# A nanobody against the helical face of a DUF465 protein

The target is a DUF465 domain-containing protein from an Acidimicrobiia bacterium: MGRREQQLLAINDRLAGISEDERLLAEELSFHRSLADDAARDAAVYDDPIERENAAMTAGDVRRAERRLGKLADKRQKLETKRARLLEKLV

The starting binder is a nanobody (VHH): EVQLVESGGGLVQPGRSLTLSCAASGFRRFFPNGGWYRQAPGKQRELVAAIWWPYGKVADSVKGRFTISRDNAKNSIYLQMNSLRPEDTALYYCAAEDKEEEYKYWGQGTQVTVSS

The two are predicted to dock like this:
């Protein structure tokens, strides 16, 4: 097996791992969004500093999860670009 | 050096209950965010339950049967599993997040088998 073929196999393994991480993080983001929606509703219903703080914290968790998904997407794009260049060299 | 140690798995009959435990060490403070995931043979890992302070949530597939809780003094989270079904058979993993490093730490898993 040539060096370029080994590099392609390694890239494919890394892409599979990123796909799994993205899927799990999307499940986690769905939970965060549900919790943030509930906290925002409670803050609107109860005029209470604690409920407003909870709403802010859960909204922050949503944004953190969204940023993590964006980082995974960037990593995927870089690997896909590298794979495309390696495949061009095989032609 | 963060370590997660799961326990409480086993072989049980349908309809029975189990409590899974996950003890964490090496965090600088209490276990703020953590959860349980499971992977059945031939399936992808799935989120079962999580605590993200101040809230916890369970997956719709186990709602009404599973409960997640936390004991800060023991730096532990628990998954109470009631009314177990054969489809709950899986390797159950504990996970925890380190917000400073944006990493998720995983335990080695504890097997739950629900069979007659």
């Amino acid at each position: 097996m040539g060096r370029r073929e080994q590099q392609l196999l390694a890239i494919n393994d890394r892409l599979a791992g990123i796909s799994e991480d993205e899927r799990l993080l999307a499940e986690e983001l769905s939970f965060h969004r549900s919790l943030a929606d509930d906290a925002a509703r409670d803050a609107a219903v109860y005029d209470d500093p604690i409920e407003r703080e909870n709403a802010a914290m859960t909204a922050g968790d949503v944004r953190r999860a969204e940023r993590r998904l964006g980082k995974l997407a960037d990593k995927r794009q870089k690997l896909e670009t590298k794979r495309a260049r390696l495949l061009e060299k095989l032609v | 050096e963060v370590q997660l140690v799961e326990s409480g798995g086993g072989l049980v009959q349908p309809g029975r209950s189990l409590t899974l435990s996950c003890a964490a060490s090496g965090f600088r403070r209490f276990f703020p965010n953590g959860g349980w995931y499971r992977q059945a043979p031939g399936k992808q890992r799935e989120l079962v339950a999580a605590i993200w302070w101040p809230y916890g949530k369970v997956a719709d597939s186990v709602k009404g049967r599973f409960t997640i809780s936390r004991d800060n003094a023991k730096n532990s989270i628990y998954l109470q599993m009631n009314s177990l079904r054969p489809e709950d058979t899986a390797l159950y993993y504990c996970a925890a997040e380190d917000k400073e490093e944006e990493y998720k730490y995983w335990g080695q898993g504890t097997q739950v088998t629900v069979s007659s």

The site is helical. On the target, Leu24, Phe31 and Leu35 offer nonpolar surface among the acids Glu27, Glu28, Asp38 and Asp42, while a later stretch presents Glu51, Asn54, Met57, Thr58, Asp61, Arg64 and Arg68. The nanobody's framework meets the Leu24 end, its CDR2 loop reaches from Phe31 to Met57, and CDR3 lies by the two arginines. Numbering is sequential along each chain and follows no antibody scheme.

All structures and outcomes here come from computation, not from measurement. Each trial mutates the best binder so far, called the parent, and is compared with it.

## CDR2 and the acidic start of CDR3

Trial 1, G56H+E97Q, is predicted to destabilize the complex. Binder Glu97 forms salt bridges with target Arg64 and Arg68, although it also sits near target Glu28. Glutamine removes that repulsion and hydrogen-bonds to Arg68, but cannot pair charges. Binder His56 finds no lasting partner. The lost salt bridges are a plausible cost, though replacing a flexible glycine may also matter.

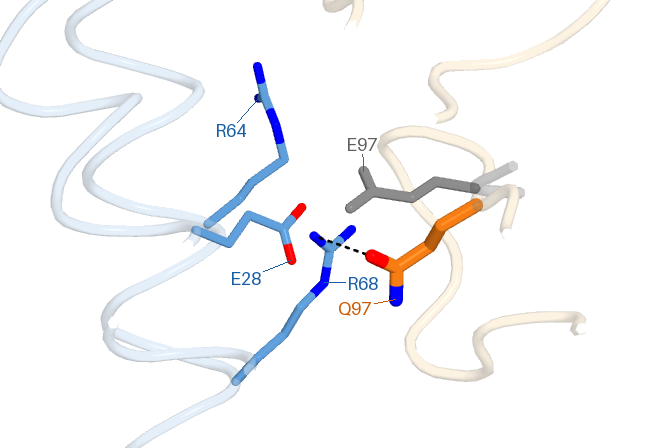
E97Q is shown with target Glu28, Arg64 and Arg68, with the old side chain gray, the new one orange and target residues blue. Throughout, dashed lines are the polar contacts of just the one model drawn; the text follows the consensus of the predictions, so the two can differ.

In trial 2, W52R+K57G leaves computed binding about level, and the parent stays. Binder Trp52 rests against target Glu28, Phe31 and His32, whereas arginine pairs with target Asp61, near the like charge of Arg64. Glycine gives up binder Lys57's hydrogen bond to target Ser34 and most of its contact with Phe31. A gain may be offsetting a loss.

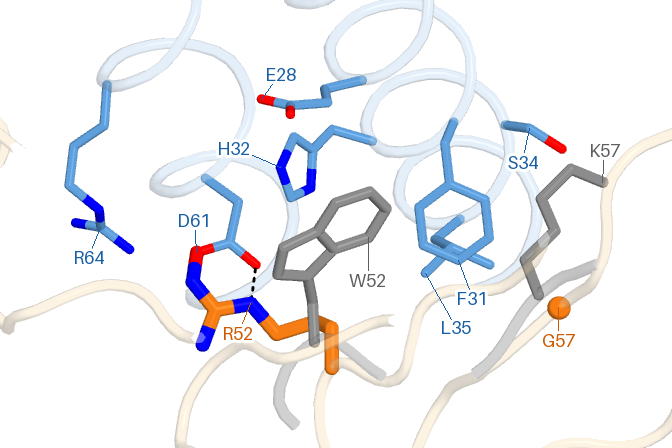
W52R+K57G is shown with target Glu28, Phe31, His32, Ser34, Asp61 and Arg64.

With W53F+P54L in trial 3, predicted binding is weaker. Phenylalanine still lies against target Met57, as the tryptophan does, but leucine only grazes target Asn54, where the proline sits snugly. These small contact changes explain little, though losing proline's restraint on the loop could contribute.

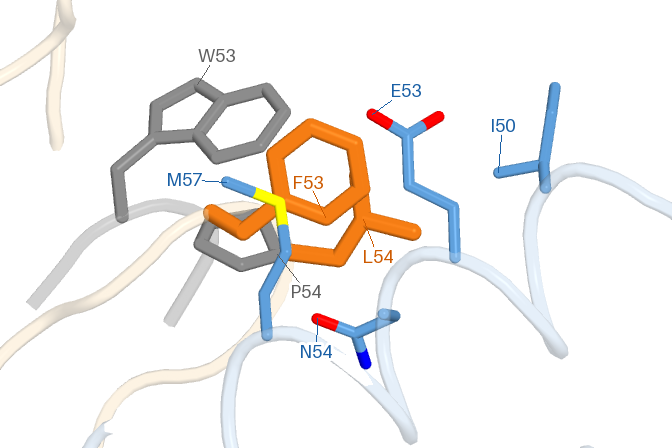
W53F+P54L appears beside target Ile50, Glu53, Asn54 and Met57.

Trial 4 makes P32N+E97P, and computed binding goes down. Binder position 32 has no persistent target contact before or after. Proline at 97 forfeits the salt bridges to target Arg64 and Arg68, and binder Lys99 loses its own to target Asp61. As in trial 1, an acid at 97 seems useful, although either mutation could also alter loop shape.

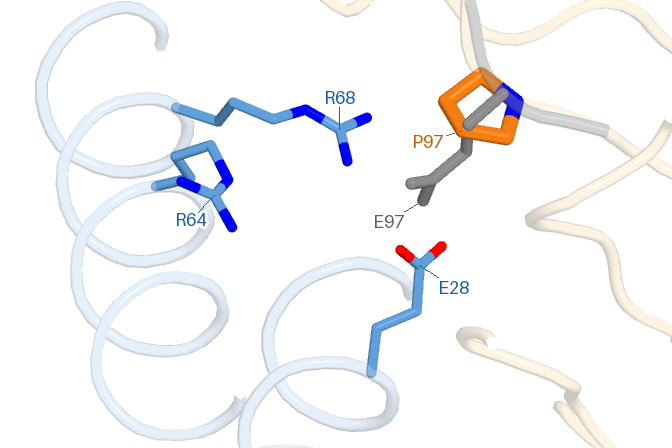
E97P is drawn with target Glu28, Arg64 and Arg68.

W53E+K57A, in trial 5, weakens predicted binding. Glutamate keeps little of the tryptophan's contact with target Met57, a nonpolar side chain that offers a carboxylate no good partner. Alanine still reaches target Phe31 but cannot hydrogen-bond to Ser34. Both mutations remove contact, so neither can be singled out.

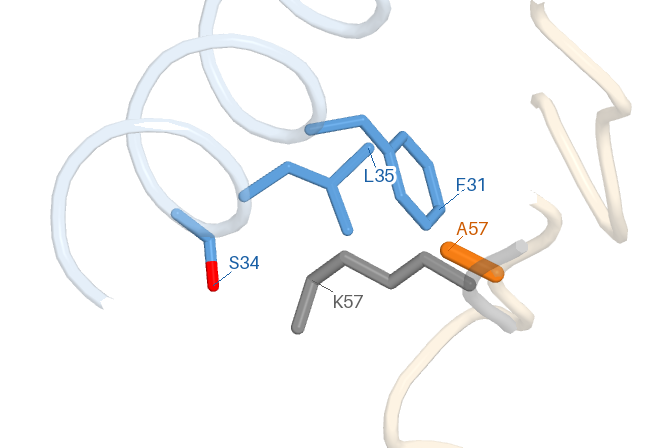
K57A is shown beside target Phe31, Ser34 and Leu35.

## The surface around target Phe31 and Leu35

Trial 6, Y55W+K57W, is predicted to destabilize the complex greatly. In the parent, binder Tyr55 fits among target Leu35, Ala39, Asn54 and Thr58, and binder Lys57 lies along Phe31 and Ser34. The variant cannot be placed reliably on the target, so its contacts are unknown. Crowding by two bulky indole rings is only a conjecture.

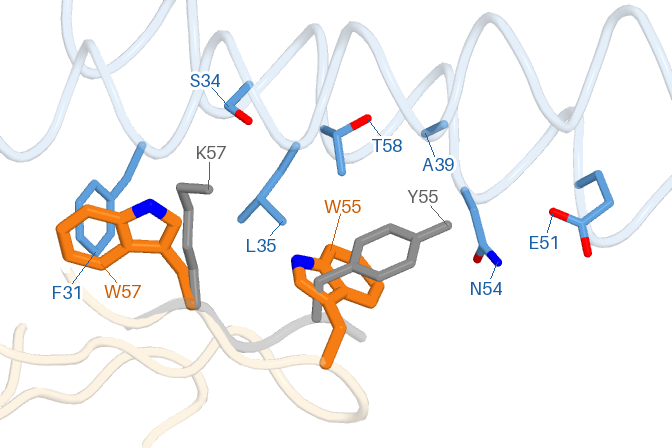
Y55W+K57W is laid onto the parent's pose, near target Phe31, Ser34, Leu35, Ala39, Asn54 and Thr58.

Computed binding falls sharply with W52N+A59F in trial 7. Asparagine removes the broad ring that meets target Glu28, Phe31 and His32, while phenylalanine adds bulk where binder Ala59 just brushes Phe31. No dependable binding arrangement emerges, leaving lost packing and added crowding as unresolved possibilities.

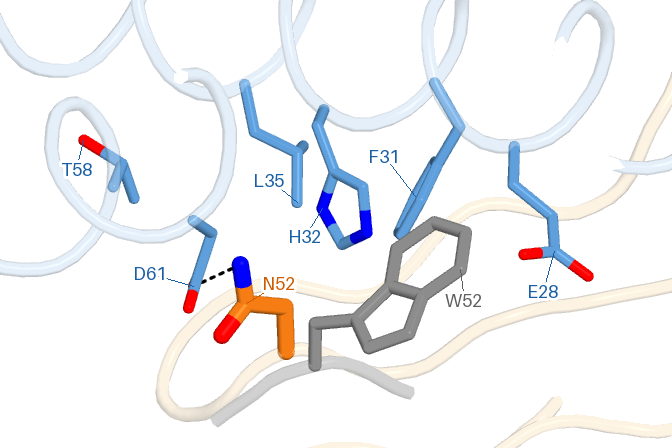
W52N is drawn with target Glu28, Phe31, His32, Leu35, Thr58 and Asp61.

Trial 8 introduces Y55G+K99Q, and predicted binding is weaker. Glycine vacates the tyrosine's place among target Leu35, Ala39, Asn54 and Thr58. Glutamine at binder position 99 stays against target Arg64 but loses the salt bridge to Asp61. Either loss could account for the result.

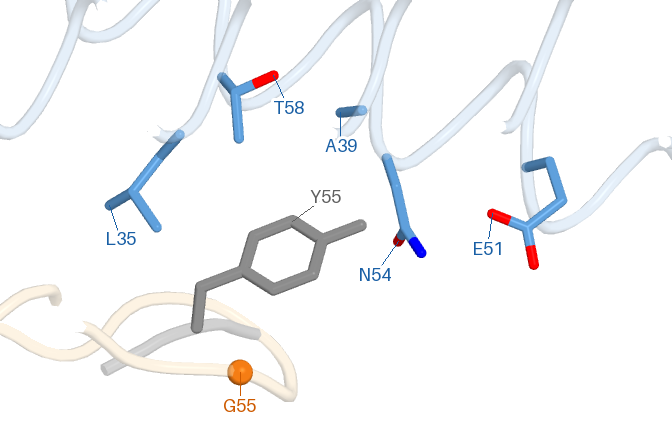
Y55G appears among target Leu35, Ala39, Glu51, Asn54 and Thr58.

For Y55N+K57W in trial 9, predicted binding is far weaker. The parent's contacts around target Leu35 and Phe31 have no trustworthy counterpart, because the variant's placement is uncertain. Sharing K57W with trial 6 casts suspicion on that tryptophan, but both variants also lose binder Tyr55.

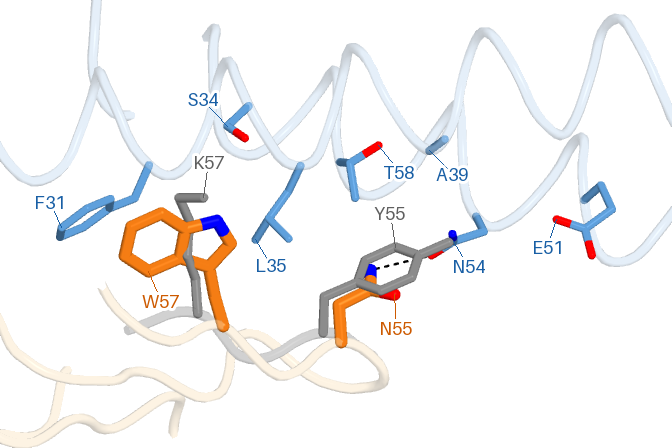
Y55N+K57W is shown with target Phe31, Ser34, Leu35, Ala39, Asn54 and Thr58.

Trial 10, Y55M+V58L, lowers computed binding. Methionine retains only target Leu35 from the tyrosine's partners, and leucine loses binder Val58's faint contact with target Phe31. A flexible nonpolar chain appears to span this surface less well than the tyrosine ring. The starting design is still the parent.

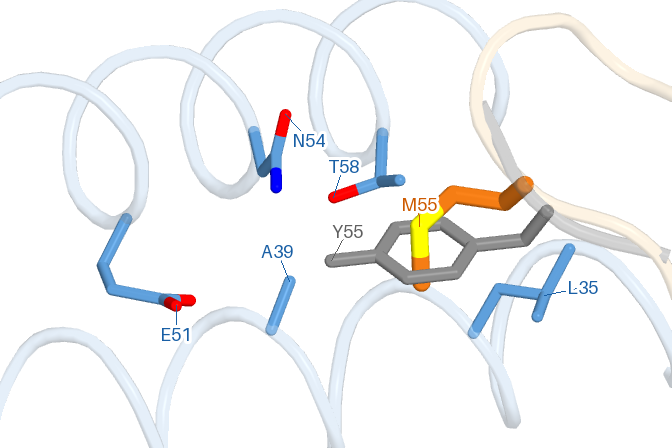
Y55M is drawn among target Leu35, Ala39, Glu51, Asn54 and Thr58.

## CDR1 and the middle of CDR2

In trial 11, N33F+W53L is predicted to stabilize the complex greatly, and both mutations are carried forward. Binder Asn33 only skims target Arg64, whereas phenylalanine settles against target His32 and Leu35, surfaces well suited to an aromatic ring. Leucine at 53 loses the tryptophan's contact with target Met57.

The surroundings shift too. Binder Trp52 leaves target Glu28 and Phe31 and meets Asn54, while binder Ala50 gains contact with target Phe31 and binder Gln44 with target Glu20. The new aromatic packing is an attractive explanation, but the smaller residue at 53 may help the loop rearrange, and neither mutation is tested alone.

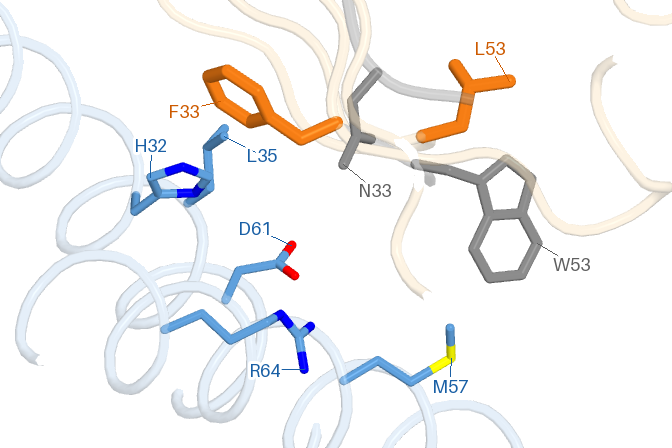
N33F+W53L is shown with target His32, Leu35, Met57, Asp61 and Arg64.

Trial 12 makes W52R+P54K, and predicted binding is stronger, so this variant becomes the parent. Arginine trades the tryptophan's packing against target Asn54, Met57 and Thr58 for a salt bridge with Asp61, despite the nearby target Arg64. Where the proline hardly reaches target Asn54, lysine pairs with target Asp42 and Glu51. Binder Leu53 now meets target Asn54 and Met57, although binder Phe33 slips off Leu35.

Charge complementarity probably underlies the gain. W52R brings no net benefit in trial 2, but there both its companion mutation and its parent differ, so its own share is unknown.

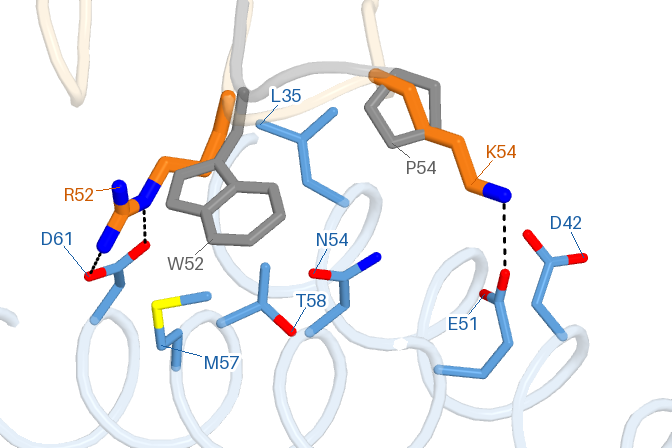
W52R+P54K appears with target Asp42, Glu51, Asn54, Met57, Thr58 and Asp61.

## CDR3 and the far side of CDR2

V58Y+K104N, in trial 13, is predicted to destabilize the complex. Tyrosine at 58 makes only glancing contact with target Phe31, just as valine does. Asparagine gives up binder Lys104's salt bridge with target Glu28 and merely brushes Arg68. That lost pair may be the cost, and new bonds from binder Lys57 to target Ser34 and Asp38 do not rescue the variant.

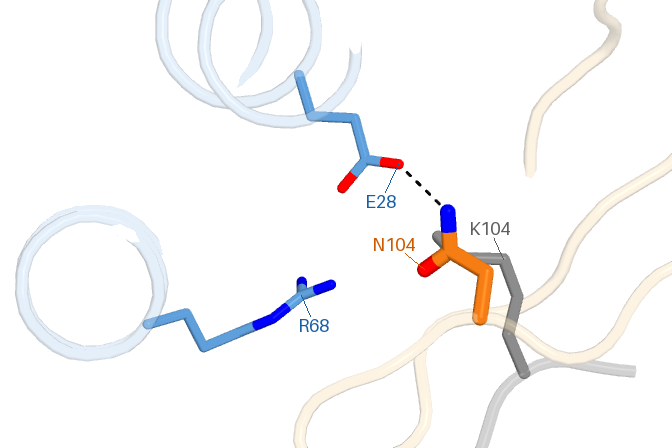
K104N is drawn with target Glu28 and Arg68.

Trial 14, K99W+E102D, leaves predicted binding essentially unchanged and is not carried forward. In this parent, binder Lys99 has no settled partner, and binder Glu102 scarcely reaches target Arg68. Tryptophan now lies against target Arg64, and aspartate forms a salt bridge with Arg68. The contacts do not explain why these additions bring no benefit.

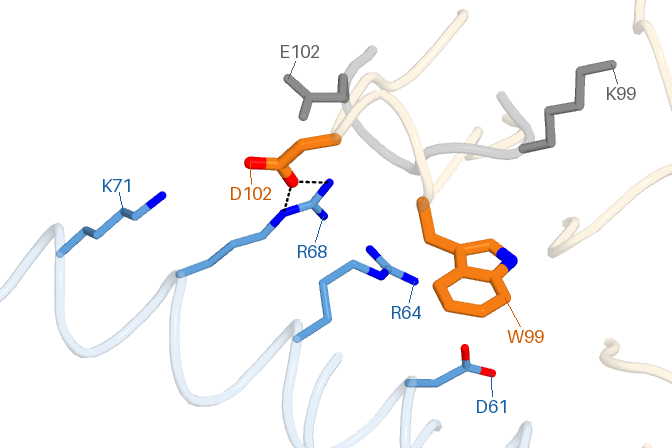
K99W+E102D is shown beside target Asp61, Arg64, Arg68 and Lys71.

With V58Y+K99W in trial 15, computed binding goes down. Tryptophan again gains contact with target Arg64, and tyrosine again only grazes target Phe31. Because K99W is tolerated in trial 14 and both V58Y variants lose ground, the tyrosine is the likelier liability, for reasons the contacts do not reveal. This also makes the role of K104N in trial 13 less certain.

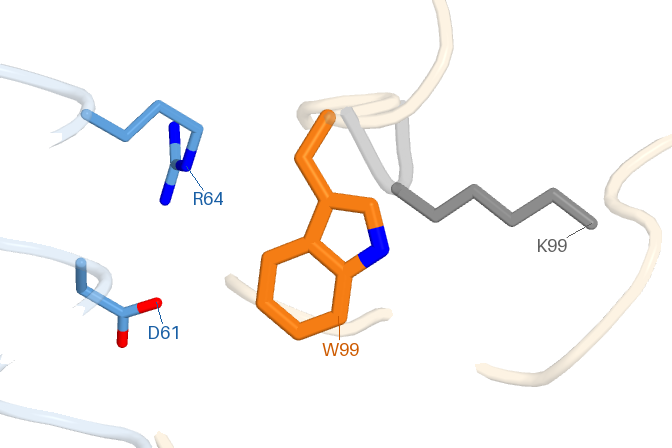
K99W is shown near target Asp61 and Arg64, with the parent laid onto the variant's pose.

Trial 16 introduces G56T+K99W, and computed binding holds about steady, so the parent is kept. Binder Gly56 lightly touches target Leu35 and Asp38, and threonine does so only with Leu35. Tryptophan replaces the unengaged lysine but just skims target Asp61. Neither position appears to contribute much direct contact.

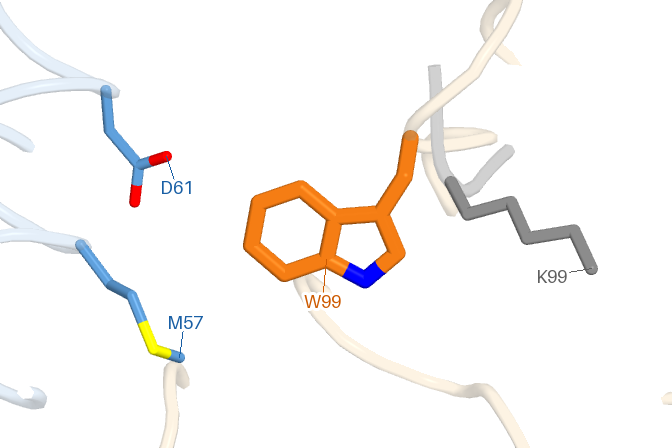
K99W appears beside target Met57 and Asp61.

In trial 17, K57G+K104N weakens predicted binding. Glycine reduces binder Lys57's packing against target Phe31 and Ser34 to marginal contact with Phe31 and Leu35. Asparagine at 104 hydrogen-bonds to target Glu28, a neutral substitute for the salt bridge. New contacts elsewhere, including a salt bridge from binder Glu102 to target Arg67, apparently fail to compensate.

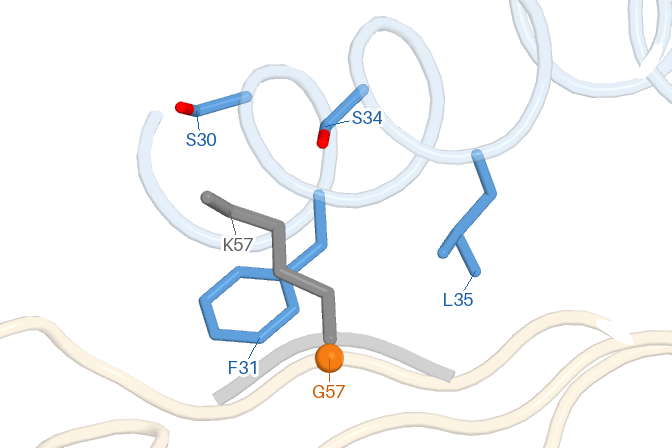
K57G is drawn with target Ser30, Phe31, Ser34 and Leu35.

Trial 18, Y55M+E101D, is predicted to destabilize the complex severely. In this parent, binder Tyr55 lies against target Leu35, Asp38, Ala39 and Asp42 and hydrogen-bonds to Asp42. Methionine, lacking both ring and hydroxyl, only brushes target Leu35 and Thr58. Binder Glu101 packs and pairs with target Arg64, whereas aspartate, one methylene shorter, holds no contact. Both losses probably contribute.

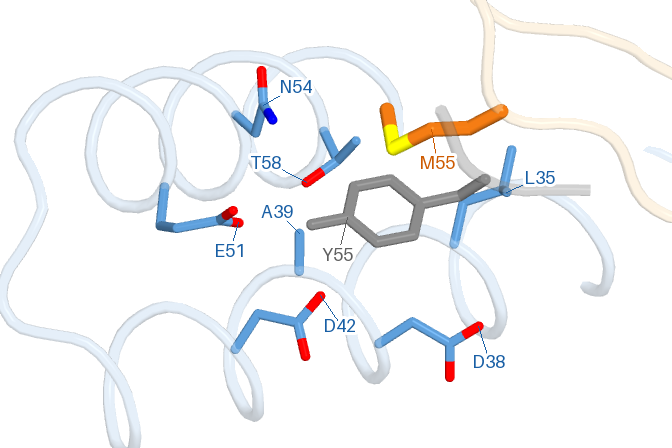
Y55M is shown among target Leu35, Asp38, Ala39, Asp42 and Thr58.

## The whole interface

The best design is that of trial 12, which carries N33F+W52R+W53L+P54K. Its interface is modelled with confidence, and its predicted binding is far stronger than that of the starting nanobody.

Its sequence is: EVQLVESGGGLVQPGRSLTLSCAASGFRRFFPFGGWYRQAPGKQRELVAAIRLKYGKVADSVKGRFTISRDNAKNSIYLQMNSLRPEDTALYYCAAEDKEEEYKYWGQGTQVTVSS

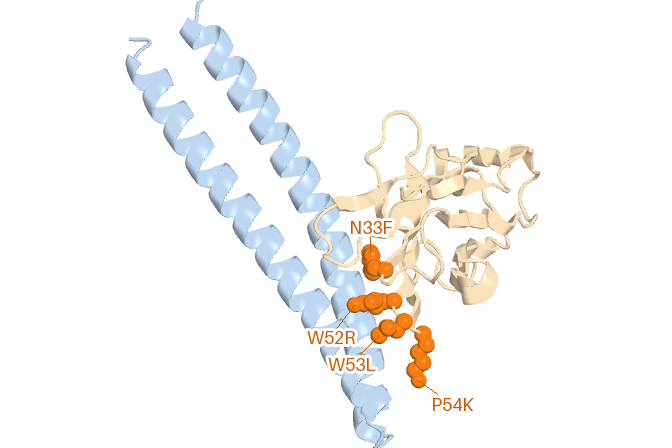
The final complex is shown with the target pale blue, the binder pale orange and the side chains that differ from the start as orange spheres.

The predictions favor a binder with aromatic packing surrounded by matched charges. Binder Phe33 meets target His32, and binder Tyr55 covers the surface from target Leu35 to Asp42, where it also forms a hydrogen bond. Leucine suffices at binder position 53, beside target Met57. The framework residues Tyr37, Gln44, Arg45 and Leu47 engage the target from Glu20 to Phe31, although no trial tests them.

Around this packing, the favored binder has long basic side chains facing the target's acids: Arg52 toward Asp61, Lys54 toward Asp42 and Glu51, and Lys104 toward Glu28. Binder Glu97 and Glu101 answer target Arg68 and Arg64, respectively, and binder Lys57 supplies the length to lie along target Phe31 and Ser34.

Since all mutations come in pairs, these preferences are inferences. The predictions disfavor every variant that replaces binder Tyr55, removes the charge at 97 or 104, or shortens Glu101, along with those that put a large aromatic residue at 57, 58 or 59. Tryptophan at binder position 99 can add contact, but brings no computed gain in any pairing tried.